Client: The target is a WD domain, G-beta repeat protein from Strongyloidea: MSQMFSDVFGEVLCAKASPFESSIILVGFSSGCLALYRLGQLNPATVLTPPSSSRKPVSSVEWSPISQSIMYSLHGYSRLLVWDLSMGRTPLAVNDLSQQIPARVVNTCIWLQKSENPSRSGIAYLALGLSSGKVEVHALETARAKKEGNLLSTLKALDE

The starting antibody Fv, numbered sequentially along each chain, is: VH: EVQLVESGGGLVQPGGSLRLSCAASGFKKKLGYMHWVRQAPGKGLEWVASINAYLGSSYYADSVKGRFTISADTSKNTAYLQMNSLRAEDTAVYYCARLKRSRTQPPIFAYWGQGTLVTVSS VL: DIQMTQSPSSLSASVGDRVTITCRASQSIEYDLAWYQQKPGKAPKLLIYSAEKLESGVPSRFSGSRSGTDFTLTISSLQPEDFATYYCQQIEIIRRTFGEGTKVEIK

Co-folded model of the target and the binder:
Amino acid sequence: MSQMFSDVFGEVLCAKASPFESSIILVGFSSGCLALYRLGQLNPATVLTPPSSSRKPVSSVEWSPISQSIMYSLHGYSRLLVWDLSMGRTPLAVNDLSQQIPARVVNTCIWLQKSENPSRSGIAYLALGLSSGKVEVHALETARAKKEGNLLSTLKALDE
Amino acid sequence: EVQLVESGGGLVQPGGSLRLSCAASGFKKKLGYMHWVRQAPGKGLEWVASINAYLGSSYYADSVKGRFTISADTSKNTAYLQMNSLRAEDTAVYYCARLKRSRTQPPIFAYWGQGTLVTVSS
Amino acid sequence: DIQMTQSPSSLSASVGDRVTITCRASQSIEYDLAWYQQKPGKAPKLLIYSAEKLESGVPSRFSGSRSGTDFTLTISSLQPEDFATYYCQQIEIIRRTFGEGTKVEIK
């Protein structure tokens, strides 16, 4: 069996399933759009149109390892967008990495570094693979242990 | 005939607390996303806080983080701003606002209340 | 964060004058900018969105334009009802920062 993604948004360049709800797939397109699909459904559950400054190919997407509603997308090999689905379809941040990094960012990797302190959930890290052959590792915000919202209910609220 | 009505403003001493309300009416969707924007006398507009009333998710400006709490009661179609540890620089007219939906453009603040004045003075 | 630097802080003009207000973003936001008008004692009113598009009901004497990170609001022929303070706002991210405002006074 195969999952069809709409070609209205251009070529599919990347896709990742949510680590919290594996039936939800985040897809990045050559147009700069993102879409969230539920497995087995032809139409996306939601579409994220990037700000006009970021309508460039999405070469990488990442789910936060600690917050179900937070996602990252890499546009045009230099712009890193942060999304919080619980706050709508507008990004939390648009980071122009070309101001600090003199190379193209060609891929990403995200992971959770667990804390030895059990009252903390740890630090999420984002590695940036550079065209120079180097890797830069950036700490993302520390998340506190907290009750997570249900991703499916978040998507329903977003549609309204 | 959409309407946003703020209330709860007044005079309070530094270190005091105040709770603002924003009642929404006439909107097709109930409360949804609600925002507070403030304006100090003679100064510009400053975003303060936002909430998703369905999920309770909220974001705050750095200037108020830890002191202000935004909340919503969907049964009353009302958003609230609890302001604690008030400072003189919190003196402002506080507006509630809602975004206008758009399929093709970023959402914008098209709906505003009349504002309620908060004065923090000894 | 994206900072918006607006100028001038105030200006005086006569009815019929062409008025130009500028706003600069601290990073590229392309067309993700809105302009608001605020009259004394009133809430802000949206004039222009997406840098150049007029909101419904806004007179055609108002226009917006962009050159890189510089944005311009133009009033082609100032009217007495245009006495107000004007604000730009970046709408690219959730933390929607405003410019400092430009007060337009009618001579």

Consultant: All structures and effects discussed here come from computation rather than experiment.

Client: What does heavy Y54I with light Q27W/D32F do?

Consultant: It is predicted to weaken binding greatly, so the starting design remains the reference. There, heavy Tyr54 rests on target Ala157, while light Gln27 and Asp32 hydrogen-bond to the target backbone at Val94 and Ser52, respectively. Bulky aromatics may suit those polar sites poorly, but the candidate has no reliable pose to confirm it.

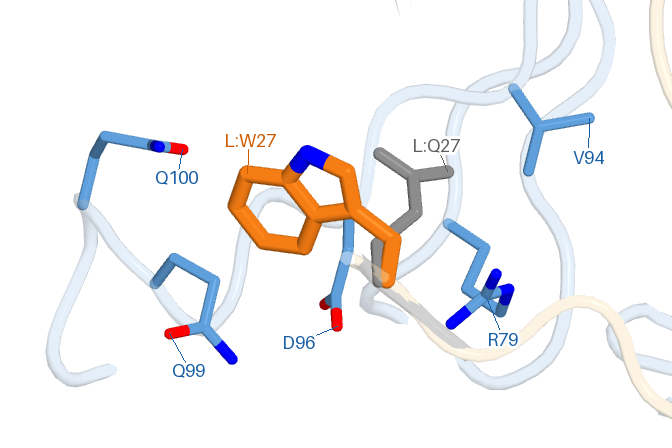
Light Q27W laid onto the reference pose, with the old side chain gray, the new one orange and target residues, including Arg79 and Val94, blue. Each close-up shows one of several predicted models, with close polar atoms joined by dashes; the description keeps to bonds found in a majority of the models.

Client: What about heavy K30P/Y33H/R101S?

Consultant: The predicted effect is strongly negative. Of these heavy residues, only Tyr33 makes substantial contact, against target Met87 and Gly88. A smaller, more polar histidine might cover them less well, though the candidate cannot be placed confidently and any of the mutations could contribute.

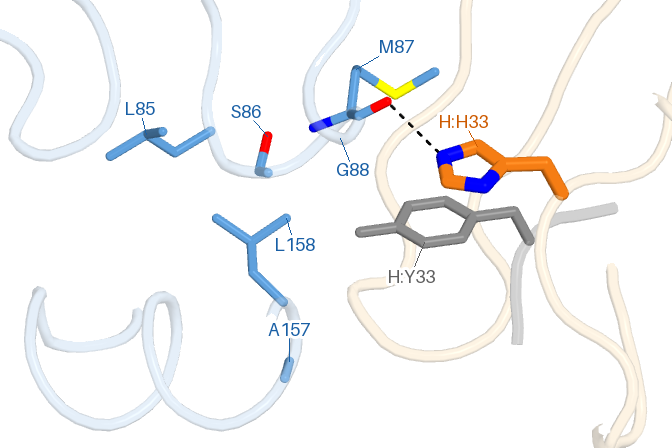
Heavy Y33H near target Ser86, Met87 and Gly88.

Client: And heavy N52T alone?

Consultant: Predicted affinity decreases sharply. Heavy Asn52, in CDR-H2, hydrogen-bonds to the backbone of target Ser86, and with threonine no dependable pose emerges. The shorter, branched side chain probably cannot reproduce the amide's reach and geometry.

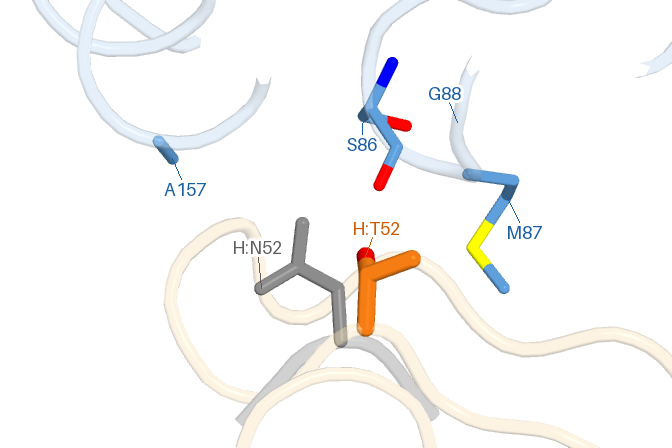
Heavy N52T laid onto the reference pose beside target Ser86, Met87 and Gly88.

Client: How does heavy R101K with light Q27W/E30S fare?

Consultant: The calculation strongly disfavors it. In the reference, heavy Arg101 grazes target Asp159, light Glu30 lies against target Ser52 and Ser53, and light Gln27 bonds to the target backbone. The new contacts are uncertain. Light Q27W is again a suspect, but it is not isolated.

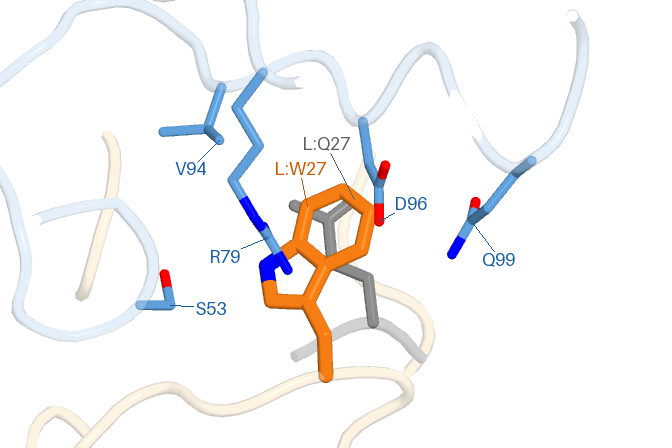
Light Q27W near target Arg79, Val94 and Asp96.

Client: What happens with heavy S58M/P107T and light E92K?

Consultant: This candidate is predicted to be very damaging. Both heavy positions are marginal contacts, whereas light Glu92, in CDR-L3, hydrogen-bonds to target Ser53 and forms a salt bridge with target Arg79. Lysine could repel that arginine, although there is no trustworthy pose to show it.

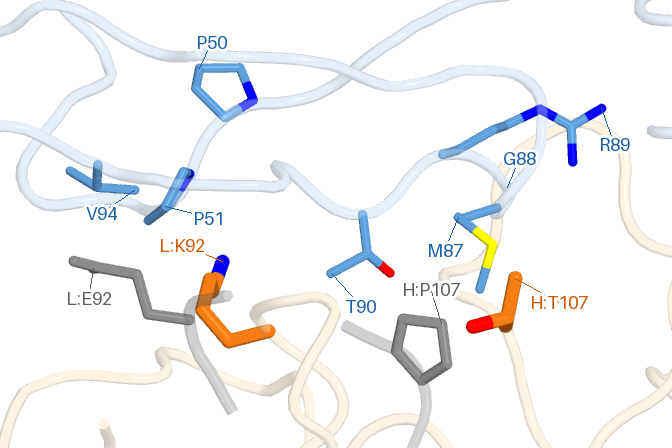
Light E92K and heavy P107T with target Pro51, Thr90 and Val94.

Client: Does light Y31W change anything?

Consultant: It is predicted to be tolerated, with essentially no change, and the reference stays. This CDR-L1 residue bonds to target Ser52 through its own backbone, which tryptophan does just as tyrosine does.

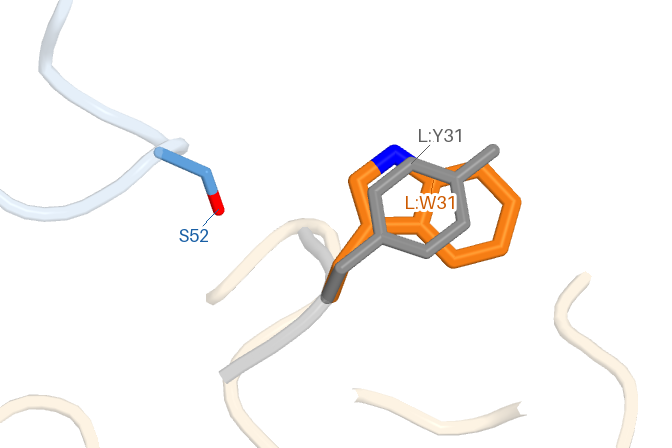
Light Y31W beside target Ser52.

Client: And next door, light E30G?

Consultant: Predicted affinity increases, and this candidate becomes the reference. Glutamate lies against target Ser52 and Ser53, while glycine hardly reaches them, and heavy Tyr54 also loses its contact with target Ala157. The contacts therefore do not explain the gain. Removing a charge or freeing the loop's backbone may help.

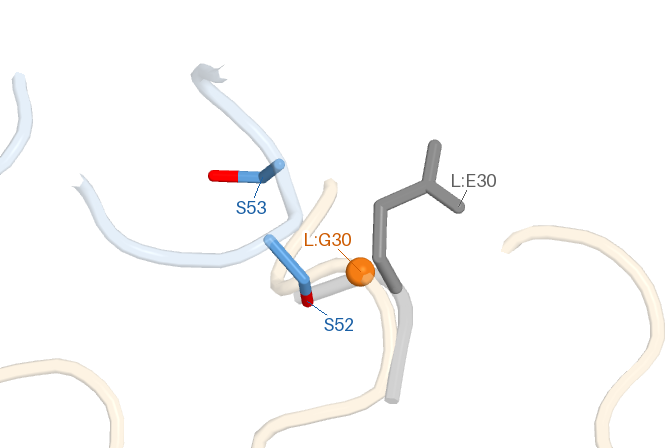
Light E30G beside target Ser52 and Ser53.

Client: What does heavy L55F do on that background?

Consultant: It is predicted to weaken binding. Leucine at this CDR-H2 position sits against target Ser86 and Thr154, and phenylalanine keeps both while adding target Ala157. The extra contact does not account for the loss; perhaps the rigid ring fits less comfortably beside the target helix.

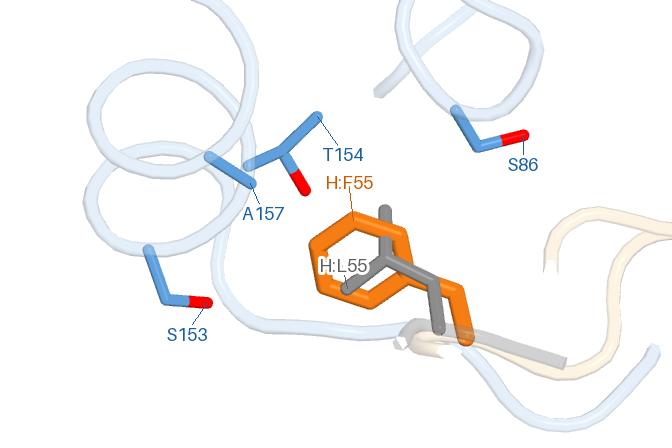
Heavy L55F with target Ser86, Thr154 and Ala157.

Client: How about heavy G56D/S58T with light R95P?

Consultant: The predicted effect is negative and large. Heavy Ser58 only brushes target Met87 and the other two residues have no stable contact, so lost contacts explain little. Replacing a glycine or introducing a proline could distort the binding loops, which would fit the absence of a convincing pose.

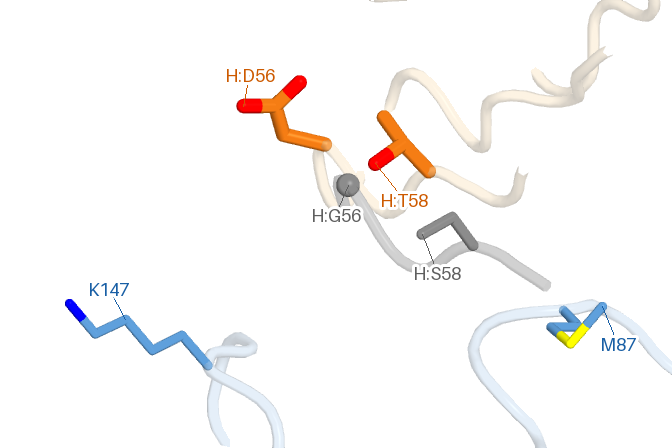
Heavy G56D/S58T near target Met87 and Lys147.

Client: What comes of heavy P107N with light I94F/R96L?

Consultant: Predicted affinity decreases greatly. Light Ile94 nestles among target Met87, Thr90, Pro91 and Leu92. Phenylalanine keeps the backbone hydrogen bond to target Pro91 but packs only against Met87 and Leu92, and the binder shifts. The other mutations remove faint contacts with target Thr90. The ring may be too large, though its effect is not separable.

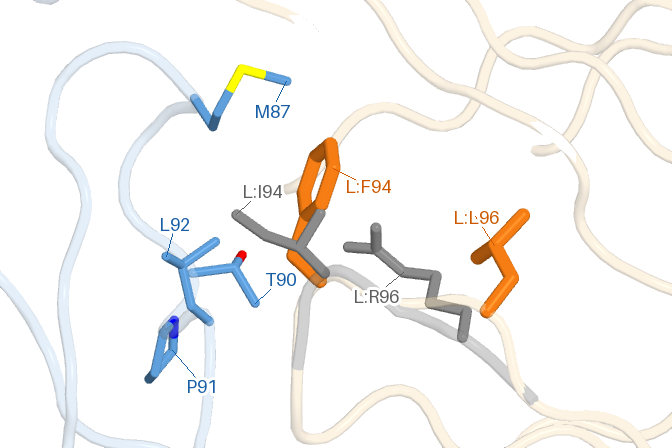
Light I94F/R96L with target Met87, Thr90, Pro91 and Leu92.

Client: And heavy S57Y with light D32E/R96Y?

Consultant: That combination is heavily disfavored by the calculation. Heavy Ser57 hydrogen-bonds to target Ser86; tyrosine merely leans on it and bonds to the backbone of target Lys147 instead. Heavy Tyr33 loses its bond to target Gly88, and heavy Leu55 its contact with target Ser86. Light Glu32 gains contacts with target Pro51 and Ser52, while light position 96 stays marginal. Disruption around target Ser86 plausibly outweighs the gains.

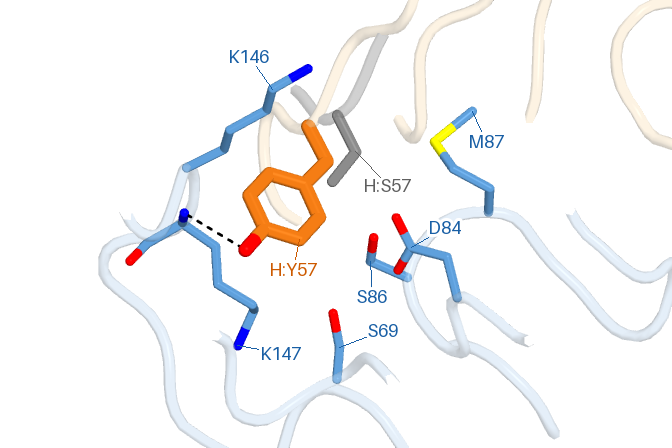
Heavy S57Y near target Ser86, Met87 and Lys147.

Client: What about heavy K29Y/N52W/S57H?

Consultant: It is predicted to be severely damaging. It replaces heavy Lys29, which touches target Glu160, along with heavy Asn52 and Ser57, the hydrogen-bond partners of target Ser86. No credible pose results. Large rings probably crowd a site suited to small polar groups.

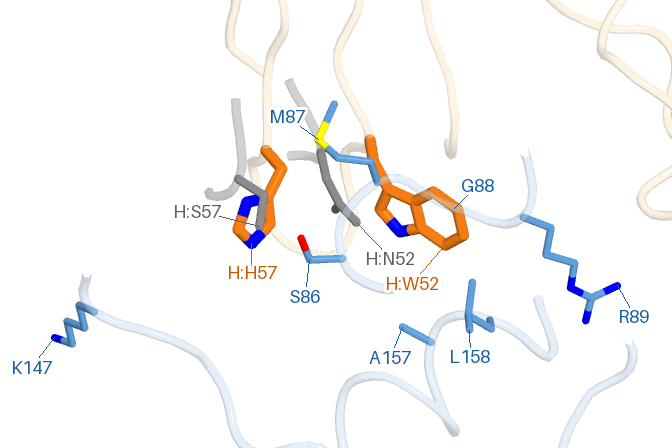
Heavy N52W/S57H around target Ser86, Met87 and Gly88.

Client: How does heavy G32K/S50V with light E92L compare?

Consultant: It is predicted to strengthen binding and becomes the reference. Heavy Lys32 hydrogen-bonds to the backbone of target Ala157 and Glu160, where glycine has no lasting contact. Heavy Val50 presses against target Met87, which serine only skims. Light Leu92 keeps the packing against target Pro51 and Val94 but gives up the Ser53 hydrogen bond and Arg79 salt bridge. Light Tyr31 and Asp32 also lose their bonds to target Ser52. Those polar links appear dispensable in this combination, though no single mutation can take the credit.

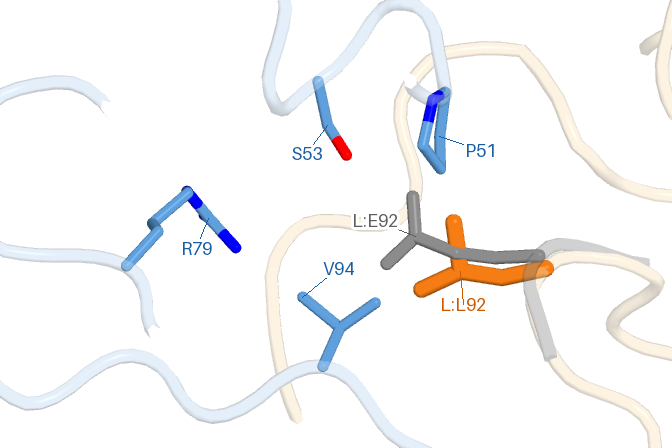
Light E92L with target Pro51, Ser53, Arg79 and Val94.

Client: What does light R95F do?

Consultant: Predicted affinity is about unchanged, so it is not carried forward. Unlike arginine, phenylalanine contacts target Leu92, and light Ile94 gains that contact too. However, heavy Arg101 loses a hydrogen bond to target Glu160, and light Ile93 leaves target Val94. The changes may cancel out.

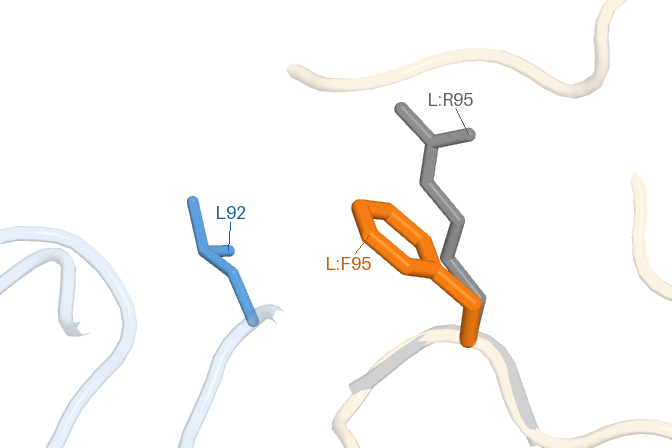
Light R95F beside target Leu92.

Client: And heavy Y33F/Y54K with light I94V?

Consultant: This candidate is predicted to be advantageous and becomes the reference. Heavy Phe33 loses tyrosine's bond to the target Gly88 backbone but covers target Ser86 as well as Met87. Heavy Lys54 turns simple contact with target Glu160 into a salt bridge and touches target Ala157. Light Val94 retains isoleucine's contacts with target Met87, Thr90 and the Pro91 backbone, and adds Leu92. Charge pairing and compact packing may both contribute.

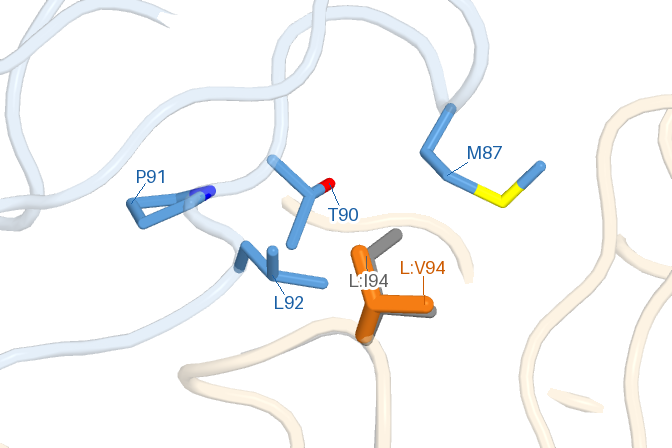
Light I94V among target Met87, Thr90, Pro91 and Leu92.

Client: Which design is best overall?

Consultant: The one carrying heavy G32K/Y33F/S50V/Y54K and light E30G/E92L/I94V, whose predicted binding is far stronger than at the start: VH: EVQLVESGGGLVQPGGSLRLSCAASGFKKKLKFMHWVRQAPGKGLEWVAVINAKLGSSYYADSVKGRFTISADTSKNTAYLQMNSLRAEDTAVYYCARLKRSRTQPPIFAYWGQGTLVTVSS VL: DIQMTQSPSSLSASVGDRVTITCRASQSIGYDLAWYQQKPGKAPKLLIYSAEKLESGVPSRFSGSRSGTDFTLTISSLQPEDFATYYCQQILIVRRTFGEGTKVEIK

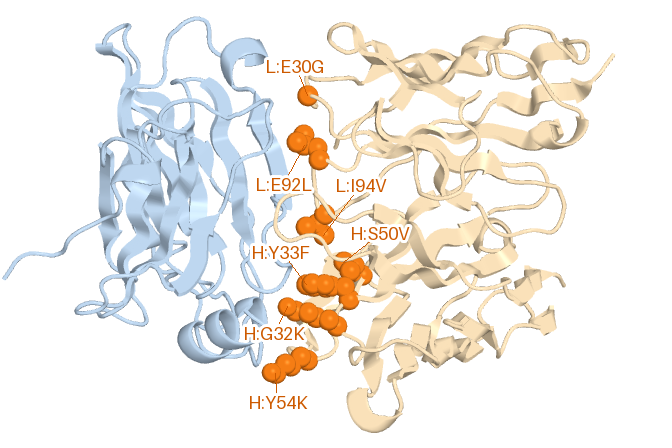
The final complex, with the target pale blue, the binder pale orange and the mutated side chains as orange spheres.

Client: What does this target want from a binder?

Consultant: The predictions favor hydrophobic cover for target Met87, supplied by heavy Phe33, Val50 and Tyr59 and light Val94. Beside it, they favor small polar residues, heavy Asn52 and Ser57, bonding to target Ser86. Lysines at heavy 32 and 54 appear to suit the target's acidic end at Glu160. Aliphatic residues at light 92 to 94 meet target Pro51 and the stretch from Thr90 to Val94, and glycine is preferred to glutamate at light 30.

They disfavor threonine at heavy 52 and phenylalanine at heavy 55. Less certainly, because the evidence comes from combined mutations, they argue against bulky rings at heavy 52 and 57 or light 27 and 94, and against a positive charge at light 92, facing target Arg79.